User: The target is a UPF0033 domain-containing protein from Sulfolobaceae, possibly just one domain of it, and the binder is a 93-residue minibinder.

Target sequence: MKIVVDLIGLCCSVPQMIVYSKLKKMKDTDLLEIIVEKNSSQDRDVINVIQHFNVYVETEFLDDKVIYRVRKMT

Starting binder: PSEKELRLRIIENFLRENERYFSEEDLEEIKEAFEQAKEDPSGAANFRKLRRLVKRARRGDFPEEVARKFEAFLEFLREIEEELEEEEEEESN

Modelled complex:
């Protein structure tokens, strides 16, 4: 299932908490799309959380956002 | 850092960022519960106590942005608690 997590406008520890929660509940067939502000501390914080999980990540760069498309590794 | 260390770091950051929204009494109790969770990060009871204290400290007059932050934090703690409870049940079976 595709799950979209829009973090635009959120700050500080909140994006990390949300991403952590979504990754913990992620099923093998899920696609998790995480949207962050480009060139922000939010981007760095989200990457740090993702790196603790065994997942495959595809990255799309847009003008003002970055989208991380996350899937569980098989 | 381990996943348990990541959890504790996120909790510590949230508490530091939002200290001003707690009464001095609530903050003291919350920090004590957090110290207990740091000493036993596999113990669900410590995170349950922390979550209950934070939930009790949440006020209805918080600005919307603050209320949303607390909801995200309470959900985060609840998920940790649930995972640890499952681990405890598996060990006792």
């Amino acid at each position: 299932m595709k799950i979209v997590v829009d973090l635009i406008g959120l700050c500080c520890s909140v994006p990390q908490m949300i991403v952590y929660s979504k990754l913990k509940k992620m099923k093998d067939t899920d696609l998790l799309e995480i949207i962050v502000e480009k060139n922000s501390s939010q981007d760095r914080d989200v990457i740090n959380v993702i790196q603790h999980f065994n997942v495959y990540v595809e990255t799309e760069f847009l003008d003002d956002k970055v989208i991380y498309r996350v899937r569980k590794m098989t | 850092p381990s996943e348990k260390e990541l959890r504790l770091r996120i909790i510590e950051n949230f508490l530091r960022e939002n200290e001003r929204y707690f009464s001095e009494e609530d903050l003291e109790e919350i920090k004590e519960a957090f110290e207990q969770a740091k000493e036993d990060p596999s113990g669900a009871a410590n995170f349950r106590k922390l979550r209950r204290l934070v939930k009790r400290a949440r006020r209805g007059d918080f600005p919307e942005e603050v209320a949303r932050k607390f909801e995200a934090f309470l959900e985060f703690l609840r998920e940790i608690e649930e995972e640890l409870e499952e681990e405890e049940e598996e060990e006792s079976n």

What is the site like?

Expert: Every structure and outcome here is computed rather than measured, with binding judged from predicted interfaces.

The target's site is mostly helical. Val14, Met17, Tyr20 and Val49 offer hydrophobic surface, bordered by His52. Its Cys11–Ser13 loop, Gln16 and Asp45 form one edge, and Ser21, Lys24 and Lys25 form a positively charged one. The binder docks through helices 1 and 4. Each mutant is built on and compared with the template, the best design so far.

User: Binder Leu6 rests on target Tyr20, Val49 and His52, Asn13 grazes target Ser13 and Gln16, and Glu79 bonds to target Ser21 and Lys25. What's the likely effect of Leu6→Val, Asn13→Glu and Glu79→Arg?

Expert: Likely no real difference, so the template stays. Val6 reaches only His52, while Glu13 hydrogen-bonds to Gln16. Arg79 lies against target Ser21, Lys24 and Lys25, but the salt bridges to Lys25 disappear. Gains and losses may cancel.

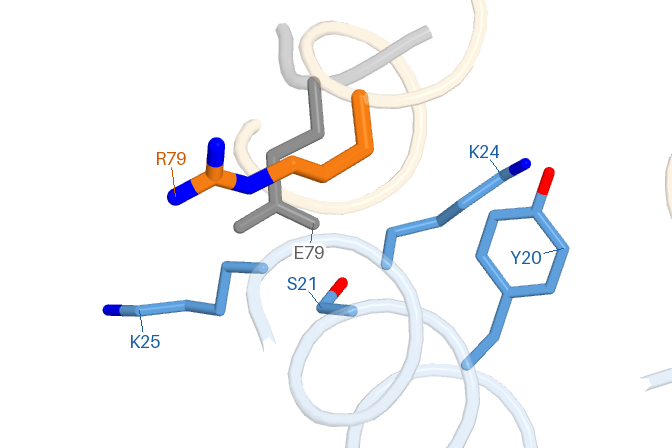
Glu79→Arg near target Tyr20, Ser21, Lys24 and Lys25, with the old side chain gray, the new one orange and target residues blue. Only one of the repeated predictions is pictured each time, with dashes for its possible hydrogen bonds; the text counts only contacts that most of the models share.

User: Binder Glu17 touches target Cys12 and hydrogen-bonds to Ser13, while Phe73 meets target Met17. Which direction does binding move with Glu17→Arg and Phe73→Leu?

Expert: Upward, in the prediction, and both changes enter the template. Arg17 still touches Cys12, hydrogen-bonds to target Ser13 and Gln16, and forms a salt bridge with Asp45. Leu73 stays on Met17. The new charge pair is a plausible cause, though neither change is tested alone.

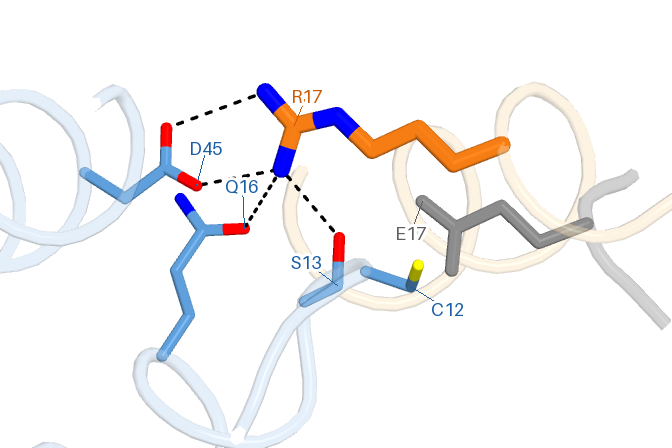
Glu17→Arg with target Cys12, Ser13, Gln16 and Asp45.

User: Binder Leu6 now contacts only target Tyr20 and His52. How would you characterise the impact of Leu6→Phe on the bound state?

Expert: The modelled bound state is stabilised, and Phe6 is carried forward. It keeps both contacts and also reaches target Val49, so the larger ring probably fills this partly aromatic patch better.

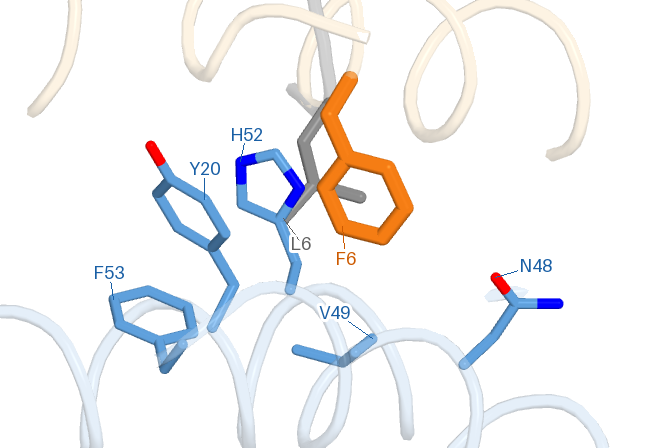
Leu6→Phe among target Tyr20, Val49, His52 and Phe53.

User: Binder Glu79 hydrogen-bonds to target Ser21 and pairs with Lys25. What's the likely effect of Glu79→Lys?

Expert: Likely a large loss in binding. Both interactions vanish, and Lys79 puts a positive charge beside Lys25. Repulsion may be only part of it, since the earlier arginine is tolerated, perhaps through its packing or its accompanying changes.

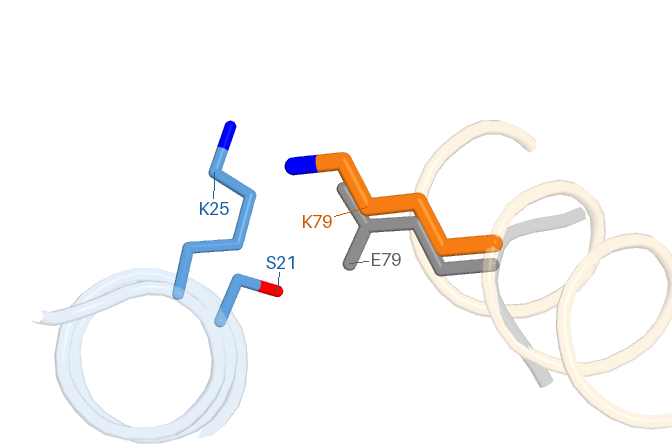
Glu79→Lys beside target Ser21 and Lys25.

User: Binder Phe14 touches target Ser13 and Met17, Leu73 shares that methionine, and Glu83 pairs with target Lys24. Which way does binding move with Phe14→Leu, Leu73→Phe and Glu83→Leu?

Expert: Sharply downward, as predicted from the structure. Leu14 and Phe73 keep the same neighbours, but a backbone hydrogen bond to Ser13 goes, and Leu83 touches Lys24 without balancing its charge. Either lost polar interaction could contribute.

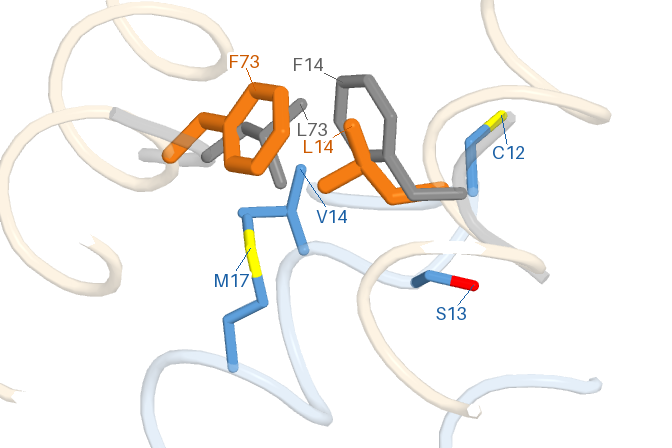
Phe14→Leu and Leu73→Phe with target Cys12, Ser13, Val14 and Met17.

User: Binder Ser2 skims target His52, Arg7 lies on target Tyr20 near Lys24, and Arg17 engages target Cys12, Ser13 and Asp45. How do Ser2→Asp, Arg7→Gln and Arg17→Ile affect the bound state?

Expert: It is predicted to be strongly destabilised. Asp2 still skims His52 and Gln7 stays on Tyr20, but Ile17 retains only Cys12. Its nonpolar side chain can make neither the hydrogen bond nor the salt bridge, which may explain part of the drop.

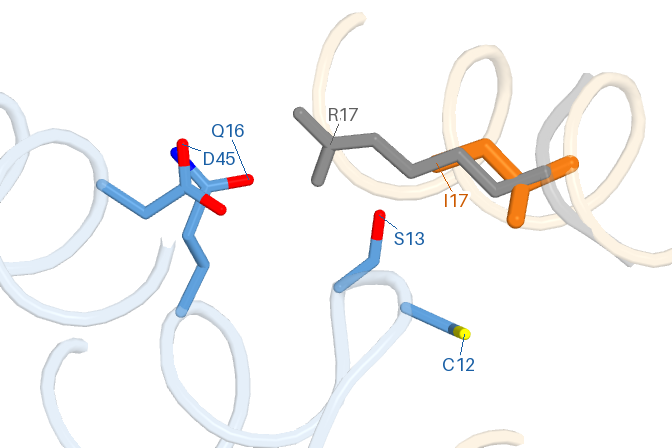
Arg17→Ile with target Cys12, Ser13, Gln16 and Asp45.

User: Binder Ser92 has no lasting contact with the target. What's the likely effect of Ser92→Leu?

Expert: Likely no real difference, and the change is not kept. Leucine finds no partner either, presumably because this end of helix 4 lies outside the interface.

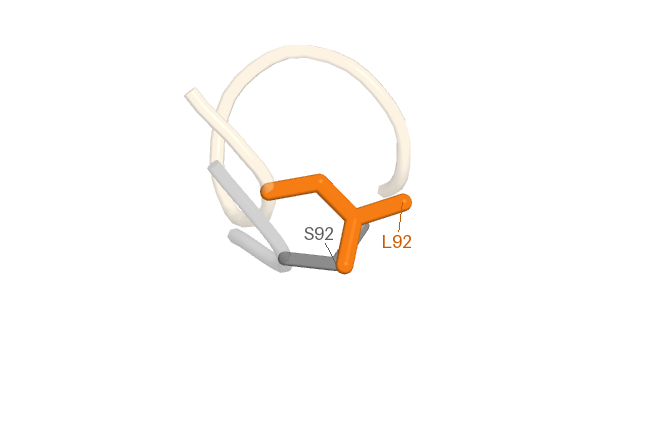
Ser92→Leu, with no target residue near enough to draw.

User: Binder Glu3 hydrogen-bonds to target Tyr20 and pairs with Lys24, while Phe76 covers target Met17 and Tyr20. Which direction does binding move with Glu3→Tyr and Phe76→His?

Expert: Far downward in the prediction, which cannot place this mutant reliably, so its contacts are unknown. Removing a charge pair while putting a more polar ring on hydrophobic surface could be responsible, but that is conjecture.

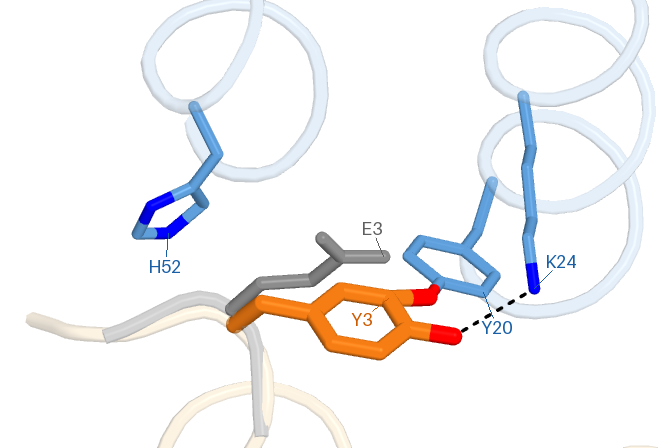
Glu3→Tyr with target Tyr20, Lys24 and His52.

User: Binder Glu83 forms a salt bridge with target Lys24. What does Glu83→Lys do to the bound state?

Expert: The computed bound state is greatly destabilised. Lys83 sits close to Lys24, probably turning attraction into repulsion. As a lone change, it suggests that this part of helix 4 should be acidic.

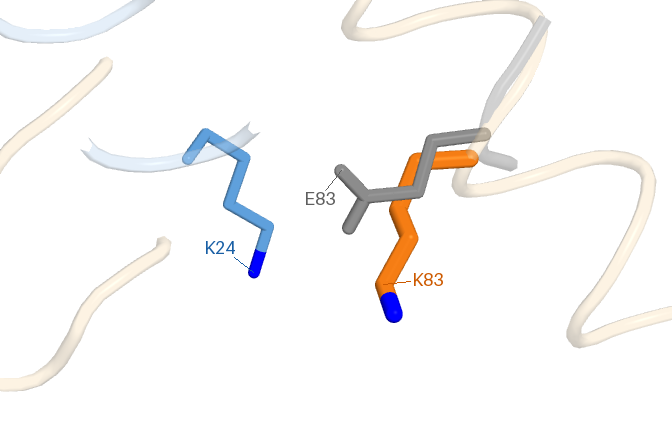
Glu83→Lys beside target Lys24.

User: Binder Pro1 brushes target His52, Glu3 holds target Tyr20 and Lys24, and Glu79 holds target Ser21 and Lys25. What's the likely effect of Pro1→Phe, Glu3→Met and Glu79→Pro?

Expert: Likely a large loss in binding. Phe1 hardly engages, Met3 lies against target Tyr20, His52 and Phe53, and Pro79 touches Lys24. The new packing apparently cannot replace the glutamates' salt bridges and hydrogen bonds, and proline may also distort helix 4.

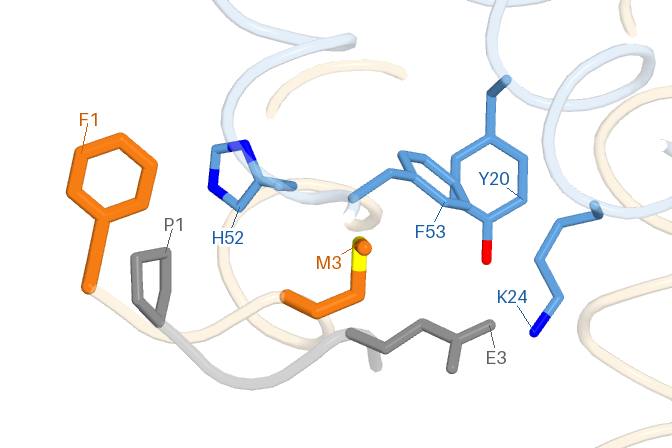
Glu3→Met and Pro1→Phe with target Tyr20, Lys24, His52 and Phe53.

User: Binder Asn13 only grazes target Ser13 and Gln16, while Glu24 and Lys38, in binder helix 2, have no regular target partner. Where does binding move with Asn13→Gln, Glu24→Arg and Lys38→Arg?

Expert: Predicted binding moves upward, and this mutant becomes the template. Gln13 hydrogen-bonds to Gln16, as binder Arg17 now does too. Glutamine's extra reach may be what helps. The new arginines stay clear of the target, though an indirect contribution remains possible.

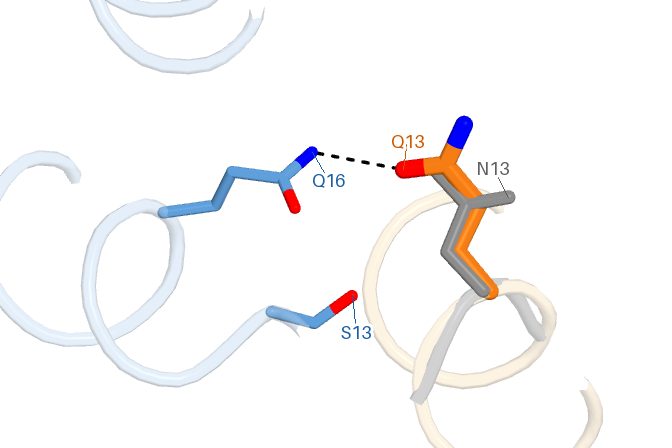
Asn13→Gln with target Ser13 and Gln16.

User: Binder Arg7 rests on target Tyr20 near Lys24, and Gln13 bonds to target Gln16. How would you characterise the impact of Arg7→Gln and Gln13→Glu on the bound state?

Expert: It is destabilised in the model. Gln7 keeps Tyr20, but Glu13 merely brushes target Ser13, and binder Arg17 loses its hydrogen bonds to Ser13 and Gln16. A weakened polar network may be the cause. Glu13 does bond to Gln16 in the first mutant, so its behaviour seems to depend on its surroundings.

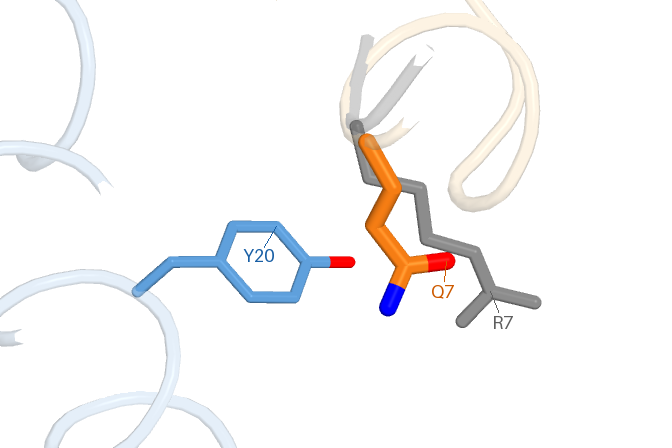
Arg7→Gln against target Tyr20.

User: Binder Lys69 lies along target Cys12 and Val14, with Arg7 on target Tyr20 as before. What's the likely effect of Arg7→Gln with Lys69→Tyr?

Expert: Likely a loss in binding. Gln7 stays on Tyr20 and Tyr69 adds target Cys11, so the contacts don't explain it. Every mutant carrying Gln7 fares worse, but that change never appears alone.

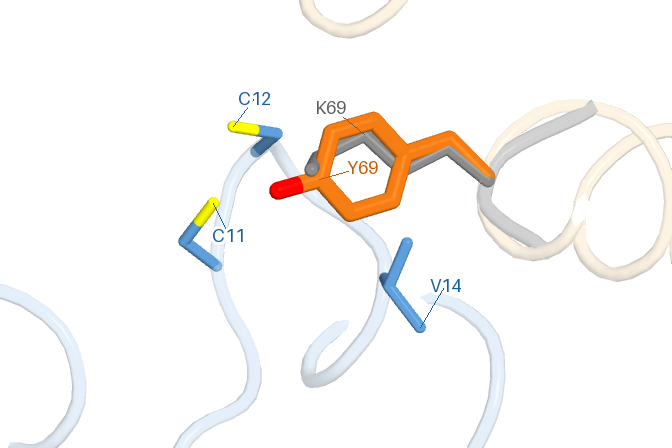
Lys69→Tyr with target Cys11, Cys12 and Val14.

User: Binder Phe6 spans target Tyr20, Val49 and His52, and Phe76 covers target Met17 and Tyr20. Which direction does binding move with Phe6→Leu and Phe76→Ile?

Expert: Steeply downward, by prediction. Leu6 trades Val49 for target Phe53, while Ile76 keeps the same partners. Both remain hydrophobic, suggesting that ring size or shape matters at one or both positions.

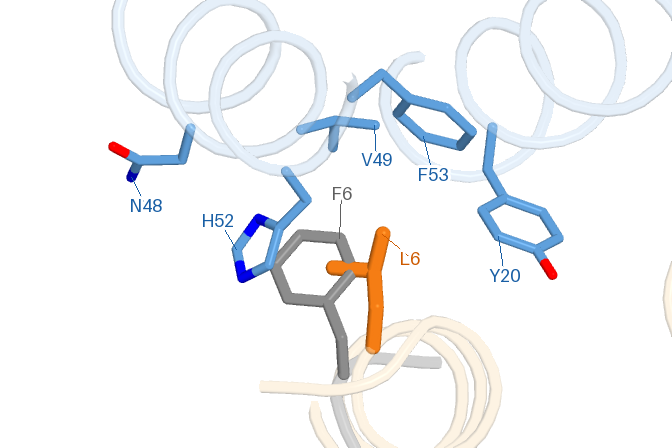
Phe6→Leu among target Tyr20, Val49, His52 and Phe53.

User: With binder Phe6 on that same target patch, how does Phe6→Glu affect the bound state?

Expert: The bound state is expected to be destabilised. Glu6 touches only target His52, giving up Tyr20 and Val49, and binder Glu3 rearranges its contacts. A carboxylate is probably poor cover for this hydrophobic surface.

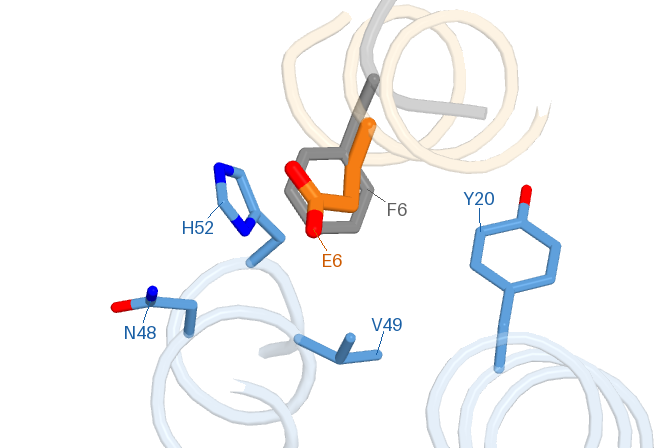
Phe6→Glu with target Tyr20, Asn48, Val49 and His52.

User: Binder Asn18 hydrogen-bonds to the backbone of target Cys12. What's the likely effect of Asn18→Leu?

Expert: Likely a large loss in binding. Leu18 makes no persistent contact, and neighbouring Arg17 lets go of target Gln16 and Asp45. The asparagine's amide seems to pin this end of helix 1 to the target loop, which leucine cannot do.

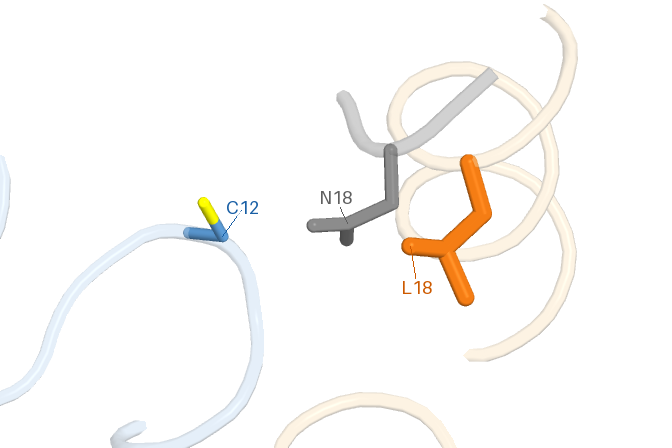
Asn18→Leu beside target Cys12.

User: Binder Ser2 skims target His52, Ala72 touches target Val14, and Glu90 has no stable target partner. Which way does binding move with Ser2→Ala, Ala72→Val and Glu90→Ala?

Expert: Downward, in the model. Neither new alanine engages the target. Val72 adds target Met17, but binder Gln13 and Arg17 lose their bonds to target Gln16, and the Asp45 salt bridge breaks. The extra bulk may nudge the binder out of position.

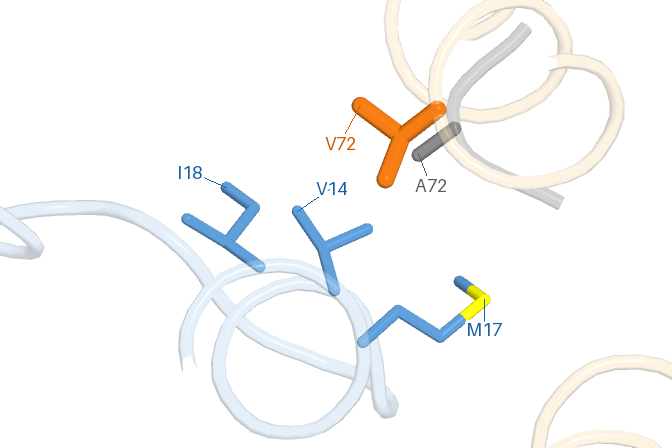
Ala72→Val with target Val14, Met17 and Ile18.

User: Binder Pro1 makes glancing contact with target His52. What is the impact of Pro1→Asn on the bound state?

Expert: The predicted bound state is essentially unaltered, so the template stays. Asn1 settles on no target residue, suggesting that the proline's contact contributes little.

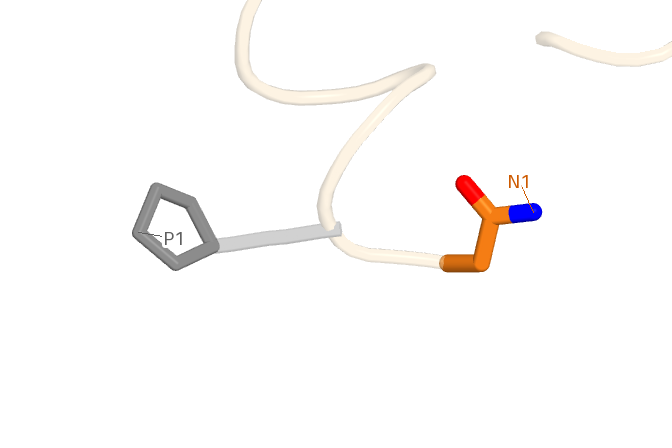
Pro1→Asn, with the old binder overlaid on the new pose and no target residue near enough to draw.

User: Binder Arg17 touches target Cys12, hydrogen-bonds to Ser13 and Gln16, and pairs with Asp45. What's the likely effect of Arg17→Lys?

Expert: Likely a loss in binding. Lys17 keeps only Cys12, and binder Asn18 loses its bond to that residue's backbone. Positive charge alone appears insufficient: arginine's longer reach and branched guanidinium group probably let it serve several partners at once.

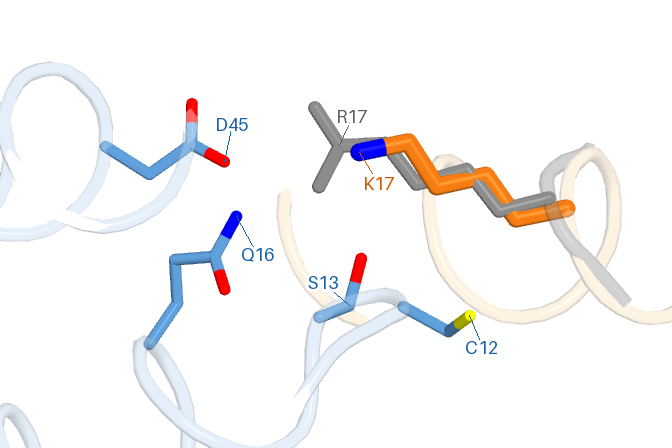
Arg17→Lys with target Cys12, Ser13, Gln16 and Asp45.

User: Which design comes out best overall?

Expert: The template carrying Leu6→Phe, Asn13→Gln, Glu17→Arg, Glu24→Arg, Lys38→Arg and Phe73→Leu. Its predicted binding is far better than the starting design's, and its interface is modelled with confidence.

Final binder: PSEKEFRLRIIEQFLRRNERYFSREDLEEIKEAFEQAREDPSGAANFRKLRRLVKRARRGDFPEEVARKFEALLEFLREIEEELEEEEEEESN

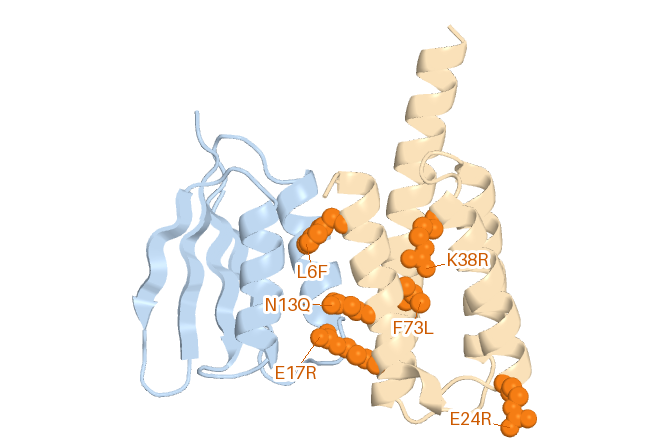
The whole final complex, with the target pale blue, the binder pale orange and side chains that differ from the start as orange spheres.

User: What does this target want from a binder?

Expert: The predictions favour a hydrophobic centre with well-matched polar edges. In the centre, binder Phe6 covers target Tyr20, Val49 and His52, while binder Ile10, Phe14, Leu73 and Phe76 gather around target Met17 and Tyr20. The case for an aromatic ring is direct at position 6, whereas positions 14 and 76 are only changed alongside others.

At the loop edge, they favour binder Arg17 reaching target Ser13, Gln16 and Asp45, and binder Asn18 bonding to the target backbone, probably helped by Gln13. At the positive edge, they favour glutamates at binder positions 3, 79 and 83, facing target Lys24 and Lys25.

They argue against lysine at binder positions 17, 79 or 83, an acid at 6, leucine at 18 and possibly extra bulk at 72. The changes tried alone near the binder's ends, at positions 1 and 92, make little predicted difference.